# Reshaping a minibinder against a MarR family regulator

A helical leucine, offering a nonpolar surface among charged neighbours, marked the binding site on the target, a DNA-binding MarR family transcriptional regulator.

Target sequence: MKATVQIDRKPKPGSSPEEVMYLEMMRTMEALSHRFAQVLKAEDLSSTQYNVLRILRGAPEGLPCGEIGNRMVTRDSDITRLLDRLEKRTLISRCRESKDRRTVWTRITPEGLETLARLDEPVRAAHRERLGHLGIERLHVLTDLLRLARRAPN

Starting minibinder, 67 residues: MPKFMSKKERKKYYKKKKKKNPSSEIEKIFKKTLQRIYKKYKKENPNYDFDASEFSREVLKEWRKKI

Predicted starting complex, target first:
């Protein structure tokens, strides 16, 4: 006997402001992420692979694997497998420094940097397409509010 | 926007450079170039708002001059 599952997708009247905000964030991320993923497909990258390359561009000395994982937007990523795939594509390199051979440093390669450089304007354009109508003042306010929301209350 | 080499052009360019230079030296030059230009951009833009696309293009341009 099959059971019917009914999912209520609309906010109910009287929902708390926190609940309404959470649902709106989920809808917003779904709307934004589709376009972002389309842009990254031109370079055959997932959003997590792109995030790794962005992190490494901002860390020219390189980073250990754990440090990359700590800086990722999504903390549940399988960072070891992610780095293996990026290295196979020669977008990153990993090496041990002669001074400290216990640490494996991950660095962006010229191919990785070229890949980011090709994506920079298409990514900017995609975000502008989806969010530009808010204007710079509201985007700054929204950014600050999202940062505040991520911090646990004291 | 500065034009980037196509995939075919990059393959030919780096095959030629690899033939003339050890792979490890090419990587060392890239690492040094990346670090030097990053420090330049951070010094000129202490408020963290330098253009990452401009940074990347300058790194690649300067690196290609040296290999």
């Amino acid at each position: 006997m099959k059971a019917t599952v009914q999912i209520d997708r609309k906010p109910k009247p009287g929902s708390s402001p926190e609940e309404v905000m959470y649902l709106e964030m989920m809808r917003t991320m779904e709307a934004l992420s589709h376009r972002f993923a389309q842009v990254l497909k031109a370079e055959d990258l997932s959003s997590t692979q792109y995030n790794v390359l962005r992190i490494l561009r901002g860390a020219p000395e390189g980073l250990p694997c754990g440090e990359i994982g700590n800086r990722m937007v999504t903390r549940d990523s399988d960072i070891t497998r992610l780095l293996d795939r990026l290295e196979k594509r020669t977008l990153i390199s990993r090496c041990r420094e002669s001074k400290d051979r216990r640490t494996v440093w991950t660095r962006i390669t010229p191919e990785g940097l070229e890949t980011l450089a090709r994506l920079d304007e298409p990514v900017r354009a995609a975000h502008r397409e989806r969010l530009g109508h808010l204007g710079i003042e509201r985007l700054h306010v929204l950014t600050d509010l999202l940062r505040l929301a991520r911090r646990a209350p004291n | 926007m500065p034009k980037f080499m196509s995939k075919k052009e990059r393959k030919k360019y780096y095959k030629k450079k690899k033939k003339k230079n050890p792979s490890s030296e090419i990587e060392k030059i890239f690492k040094k170039t990346l670090q030097r230009i990053y420090k330049k951009y951070k010094k000129e833009n202490p408020n963290y708002d330098f253009d990452a696309s401009e940074f990347s293009r300058e790194v690649l341009k300067e690196w290609r001059k040296k290999i």

All structures and shifts in binding described here were computed, and none was checked by measurement. Each step applied several changes to the current lead, the best design so far. Changed positions always belong to the binder, and the residues they touched belong to the target.

## The nonpolar patch around target L113

The first step changed F to M at position 30 and Q to D at position 35. F30 had rested on target T109, P110 and L113, while Q35 touched P60 and hydrogen-bonded to E61. Predicted affinity declined sharply. No reliable bound arrangement emerged, but losing the ring and placing an acid near E61 were both plausible costs.

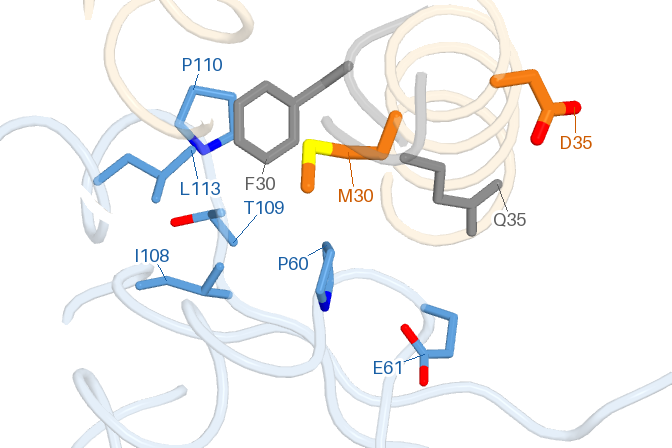
F to M at position 30 and Q to D at position 35 near target P60, E61 and L113, with old side chains gray, new ones orange and target residues blue. Each close-up shows one of several predicted models, with close polar atoms joined by dashes; the description keeps to bonds found in a majority of the models.

Next came F to L at position 30 and F to R at position 55, replacing rings that lay against target L113 and R57, respectively. The variant showed greatly reduced binding in the prediction. Its placement was uncertain, though the new arginine may have repelled target R57.

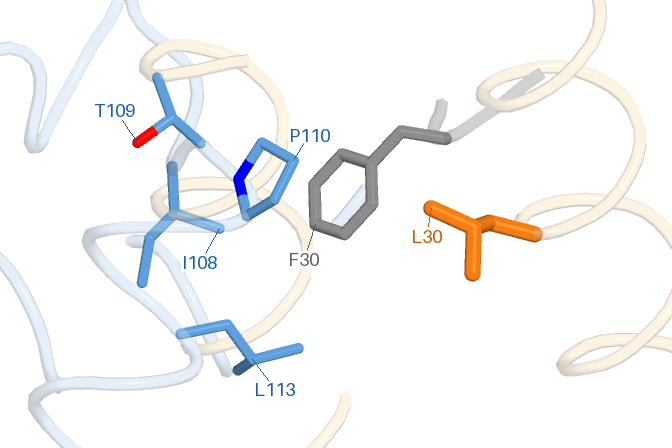
F to L at position 30, overlaid on the lead's pose beside target P110 and L113.

The third step combined R to E at position 10, A to D at 52, S to M at 56 and V to R at 59. R10 had paired with target E114, A52 grazed R57 and D120, S56 hydrogen-bonded to R57, and both S56 and V59 touched L113. This was predicted to be a much weaker binder. Its contacts were unresolved, but a charge against L113 could have been costly.

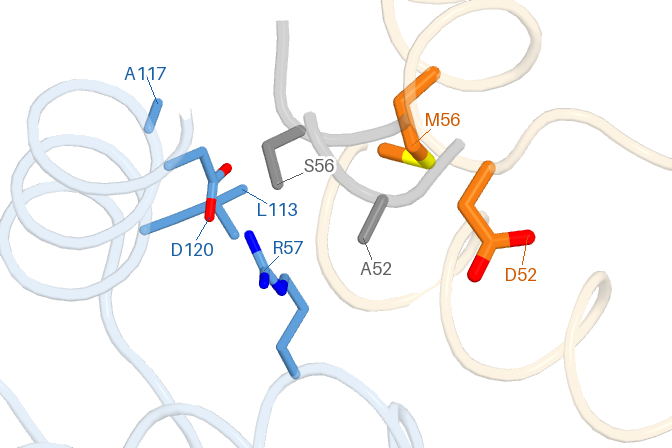
S to M at position 56 and A to D at position 52, overlaid on the lead's pose near target R57, L113 and D120.

Y to R at position 14 and S to H at position 56 replaced hydrogen-bond partners of target E114 and R57, respectively. Introducing them lowered computed affinity steeply. No dependable complex resulted, perhaps because histidine needed more room than serine.

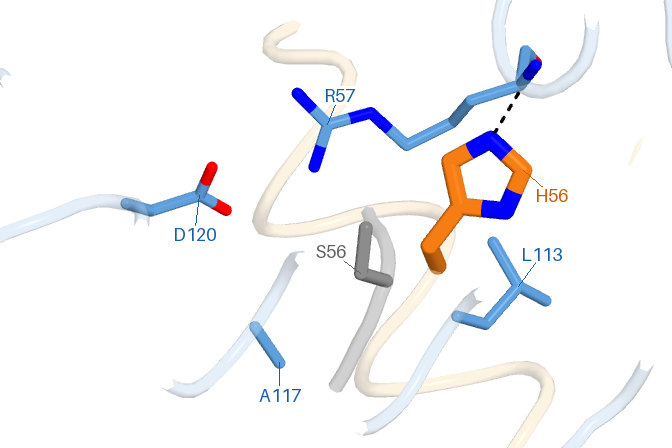
S to H at position 56 among target R57, L113, A117 and D120.

## The target's P60 loop and charged rim

The fifth step changed K to D at position 31 and Q to N at position 35. K31 had lain against the like-charged target R107, and Q35 had reached P60 and E61. The result was likely a poorer binder than the current lead, by prediction. D31 only brushed R107, and N35 kept P60 but lost the bond to E61. The shorter side chains apparently lacked reach, and reversing the charge produced no salt bridge.

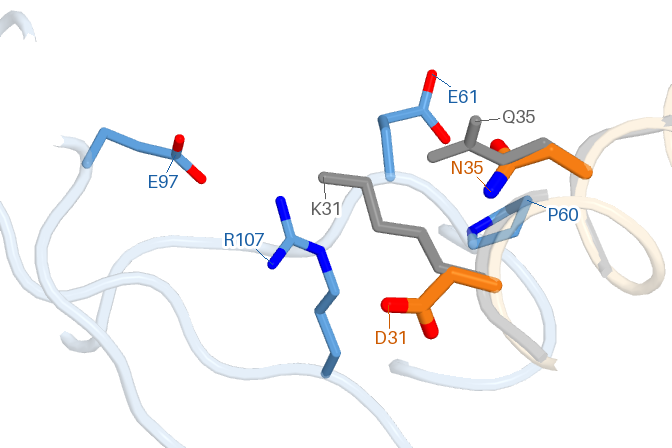
Q to N at position 35 and K to D at position 31 beside target P60, E61 and R107.

Then came F to W at position 30, R to E at 57, V to K at 59 and R to K at 64. F30 and V59 had covered target L113, R64 paired with E114, and the binder's own R57 had no steady contact. The modelled binder now engaged far less readily. Its position was unsettled, with tryptophan's bulk and a lysine beside L113 as possible causes.

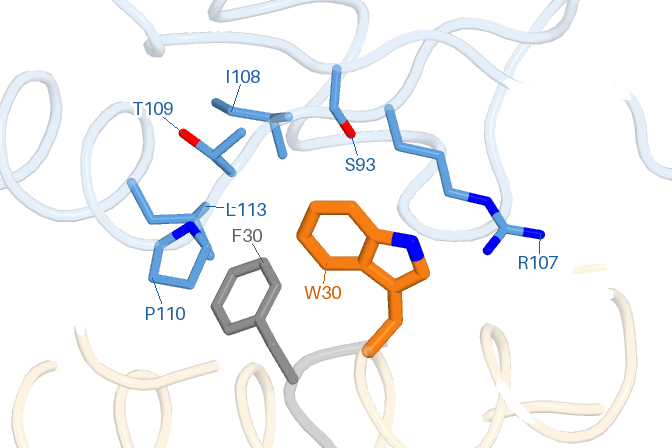
F to W at position 30 near target T109, P110 and L113.

The seventh step made R to K at position 10 and A to K at position 52. R10 had formed a salt bridge with target E114 near R118, and A52 skimmed R57 and D120. Expected affinity fell a long way. No contacts could be trusted, although lysine near target R57 suggested repulsion.

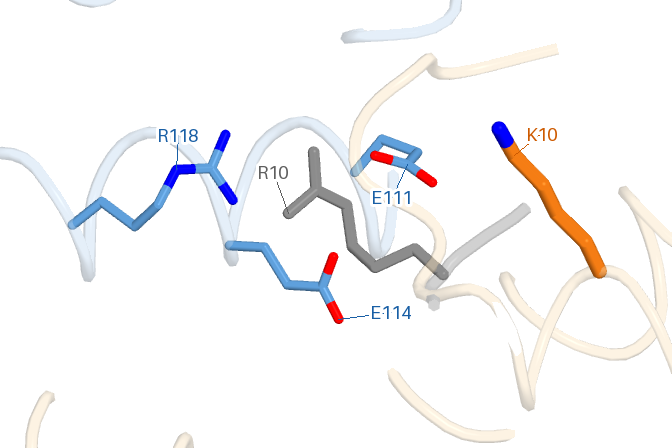
R to K at position 10, overlaid on the lead's pose near target E111, E114 and R118.

## Along the target helix from P110 to R124

F to H at position 30 and R to H at position 64 altered the contact with target P110 and L113 and the salt bridge to E114. The variant showed much poorer predicted binding and could not be placed securely. Histidine, polar and mostly neutral, may have replaced neither the nonpolar ring nor the charge.

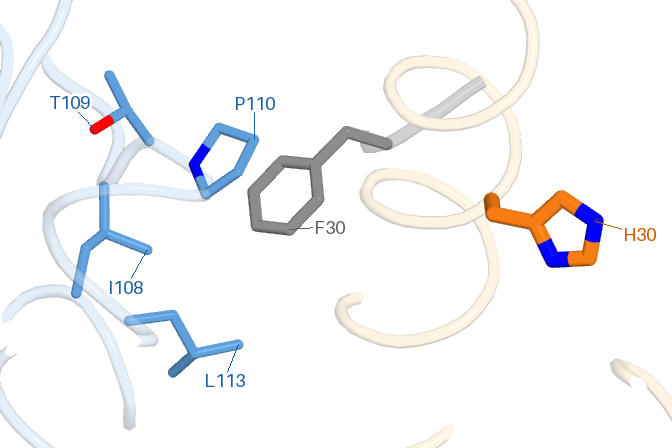
F to H at position 30, overlaid on the lead's pose beside target T109, P110 and L113.

The ninth step joined F to Y at position 4, K to N at 31, Q to H at 35 and S to V at 53. F4 had touched target A117 and R118, K31 met R107, Q35 met P60 and E61, and S53 met D120. The variant was computed to be by far the weaker binder. Without a credible complex, contacts could not explain why.

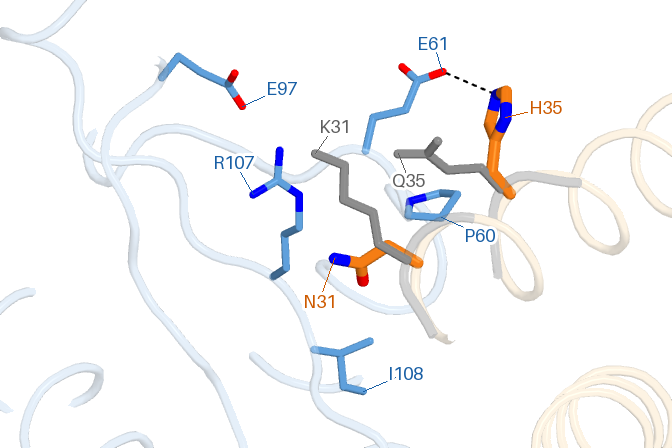
Q to H at position 35 and K to N at position 31 near target P60, E61 and R107.

The next changes were F to L at position 4, S to D at 56, L to M at 60 and R to N at 64. F4 had leaned on target A117 and R118, S56 bonded to R57, L60 covered L113 and E114, and R64 paired with E114. Together they cut predicted affinity severely. The geometry was unclear, but an acid beside L113 or the loss of E114's charged partner might have contributed.

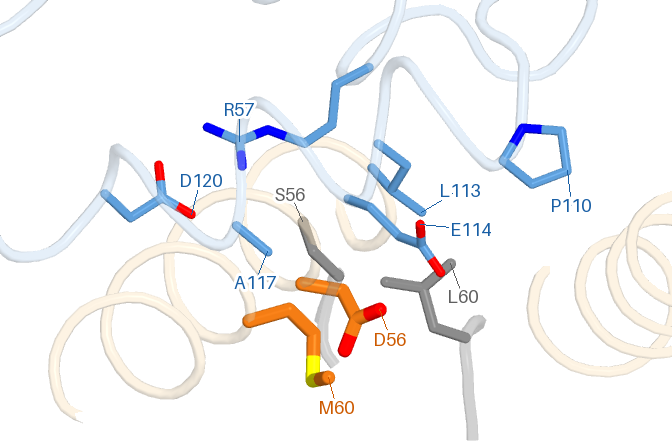
S to D at position 56 and L to M at position 60, overlaid on the lead's pose near target R57, L113 and E114.

F to Y at position 30 and S to I at position 56 changed neighbours of target L113, the serine also having bonded to R57. The prediction pointed to a far poorer binder than the current lead, with no settled fit. Tyrosine's hydroxyl may have been awkward to bury, and isoleucine's side chain could not hydrogen-bond.

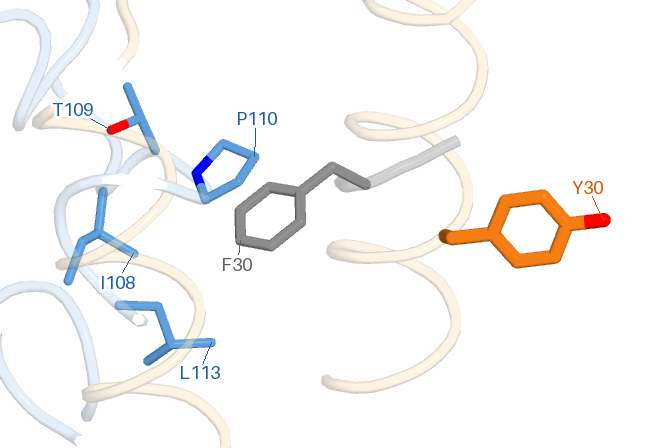
F to Y at position 30, overlaid on the lead's pose beside target I108, P110 and L113.

The twelfth step made Y to F at position 14, F to Q at 30, A to I at 52 and L to W at 60. Y14 had bonded to target E114, F30 and L60 shared L113, and A52 lay at the edge of R57 and D120. The design was expected to bind much less readily. Its placement was doubtful, possibly reflecting polarity at position 30 or crowding at 60.

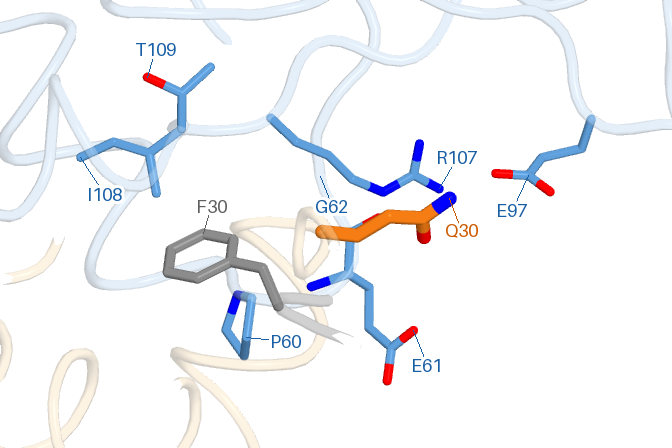
F to Q at position 30, overlaid on the lead's pose with target P60, R107, I108 and T109.

Next were Y to R at position 14, F to D at 30, D to G at 51 and V to I at 59. Y14 had reached target E114, F30 and V59 contacted L113, and D51 paired with R124. Computed affinity dropped heavily. No firm structure showed why, but an acid on the nonpolar patch and the removal of a salt bridge were reasonable suspects.

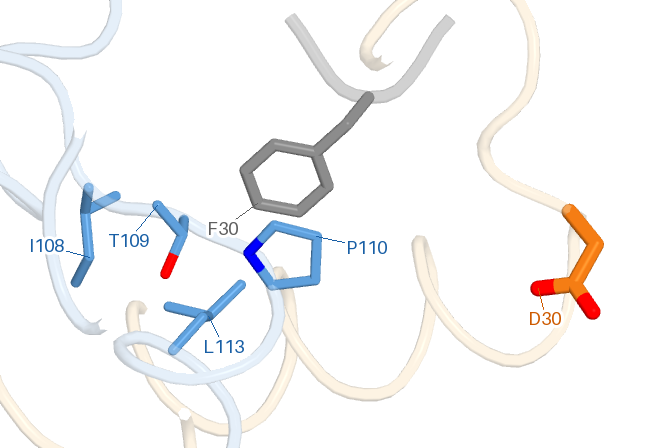
F to D at position 30, overlaid on the lead's pose near target T109, P110 and L113.

## The binder's second helix and its surroundings

The fourteenth step changed F to R at position 30, K to S at 31, K to R at 39 and S to R at 53. F30 had covered the target's L113 patch, K31 touched R107, S53 touched D120, and K39 had no lasting partner. The variant showed strongly reduced binding in the model and no clear docking position. Arginine was probably ill suited to the nonpolar patch.

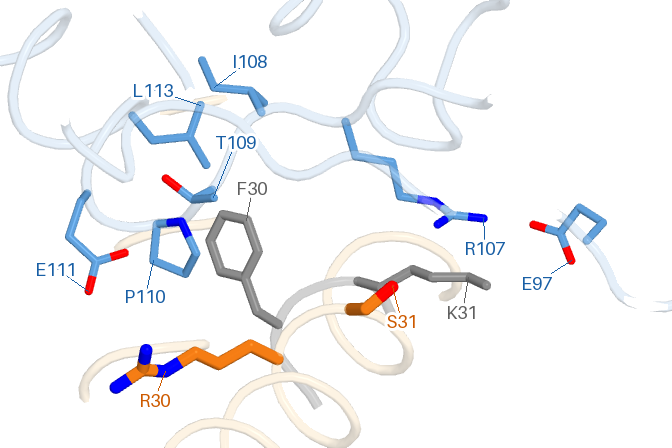
F to R at position 30 and K to S at position 31 near target R107, P110 and L113.

Then came R to D at position 10, L to W at 34, Q to N at 35 and F to Q at 55. R10 had paired with target E114, L34 and Q35 lay on P60, and F55 lay on R57. The predicted binder was much weaker than the current lead. Contacts remained undetermined, though tryptophan may have crowded P60 or aspartate repelled E114.

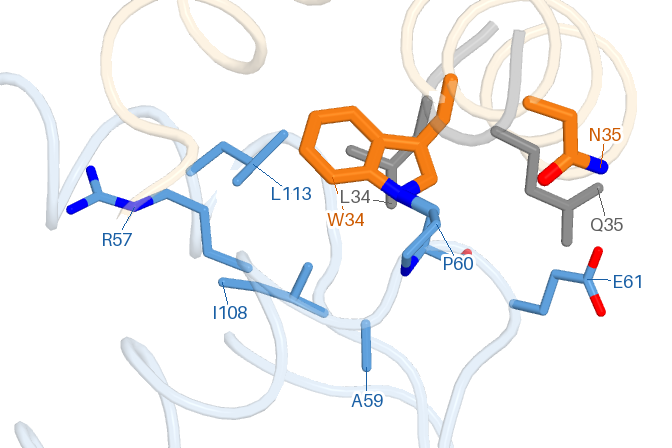
L to W at position 34 and Q to N at position 35 beside target R57, P60 and E61.

The sixteenth step made F to G at position 30, K to Q at 31, V to E at 59 and R to Q at 64. F30 and V59 had contacted target L113, K31 met R107, and R64 paired with E114. These changes greatly lowered expected affinity and left the complex ill defined, plausibly by stripping nonpolar cover from L113. The starting design remained the current lead.

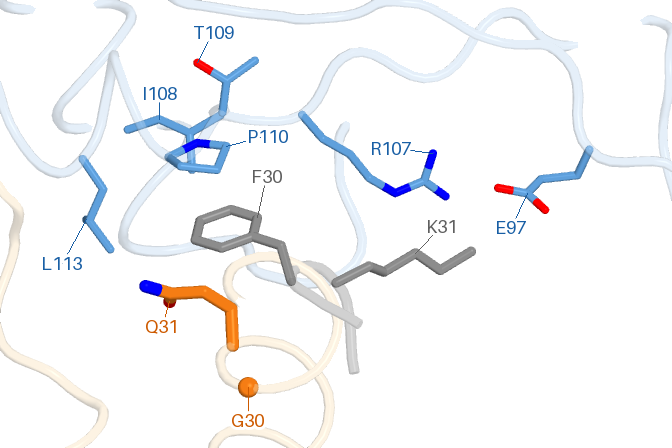
F to G at position 30 and K to Q at position 31, overlaid on the lead's pose near target R107, P110 and L113.

The following step combined K to R at position 7, K to N at 31, L to H at 34 and A to D at 52. K7 had no steady partner, K31 lay against target R107, L34 rested on P60, and A52 grazed R57 and D120. By prediction this was a far better binder, and it became the current lead with all four changes.

H34 kept P60, leaned on target R57 and hydrogen-bonded to its backbone. N31 brushed R107 and I108, D52 only skimmed R57 and D120, and binder R7 still had no steady contact. Elsewhere, binder E27 gained a hydrogen bond to S93 and the backbone of binder F50 gained one to R57, while Q35 and Y38 lost theirs to E61 and the G58 backbone. The histidine bond and relief of repulsion near R107 may both have helped, but no change was isolated. N31 and D52 had each appeared earlier in a variant that fared badly.

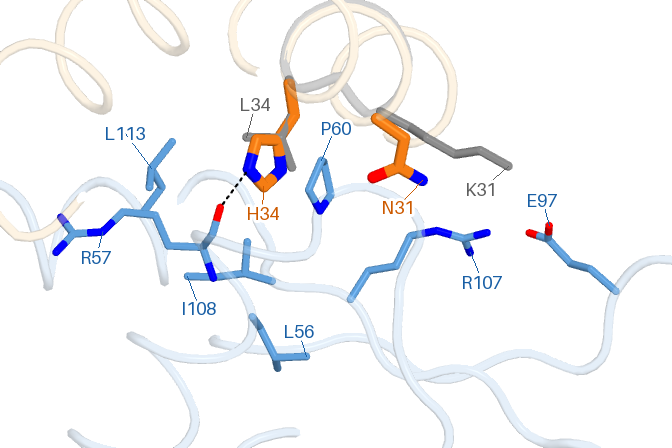
L to H at position 34 and K to N at position 31 near target R57, P60, R107 and I108.

The eighteenth step changed E to Q at position 27 and Y to G at position 48. E27 had hydrogen-bonded to target S93, while Y48, in a binder loop, made no steady contact. The binder was now predicted to bind more readily, and both changes were kept.

Q27 rested on S93 and T109 and hydrogen-bonded to the I108 backbone, while G48 had no steady partner. Binder Q35 and Y38 gained bonds to the backbones of P60 and G58, D51 formed a salt bridge with R124 as in the starting design, and the F50 bond disappeared. Unlike glutamate, glutamine could donate a hydrogen bond, which may have suited the target strand. Glycine might also have let the loop settle differently.

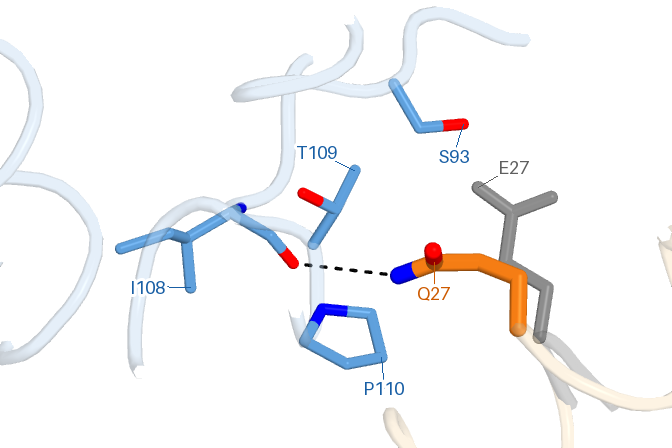
E to Q at position 27 beside target S93, I108, T109 and P110.

## The whole interface

That step gave the best design overall, predicted to bind far better than the start and modelled with a confident interface. It carried R7, Q27, N31, H34, G48 and D52.

Final sequence: MPKFMSRKERKKYYKKKKKKNPSSEIQKIFNKTHQRIYKKYKKENPNGDFDDSEFSREVLKEWRKKI

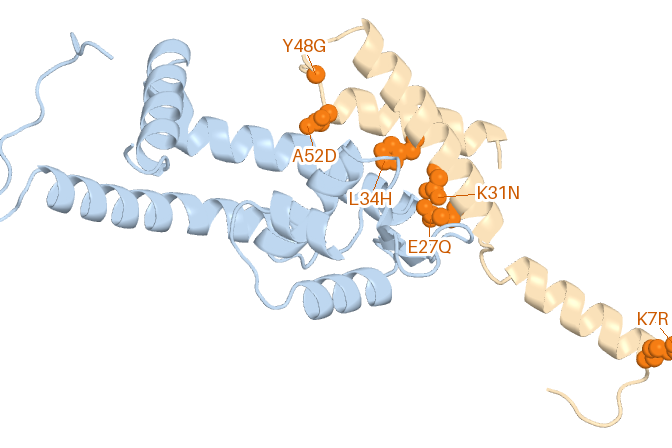
The final complex, with the target pale blue, the binder pale orange and side chains that differ from the start as orange spheres.

The predictions favored nonpolar cover for target P110 and L113, supplied by binder F30, V59, L60 and W63. Around target R57 they favored a ring at position 55, a small hydrogen-bonding serine at 56 and a histidine at 34 that reached the backbone. Binder Q27, Q35 and Y38 added neutral hydrogen-bond partners for the target backbone. Opposite charges completed the final model: binder D52 with target R54 and R57, D51 with R124, and R64 with E114.

The predictions disfavored every variant that replaced binder F30, enlarged S56, replaced Q35 or put a charge at position 59. Because those changes always came with others, each is a caution and not an isolated effect. Overall, the computed results favored leaving the nonpolar centre intact and adjusting the polar residues around it.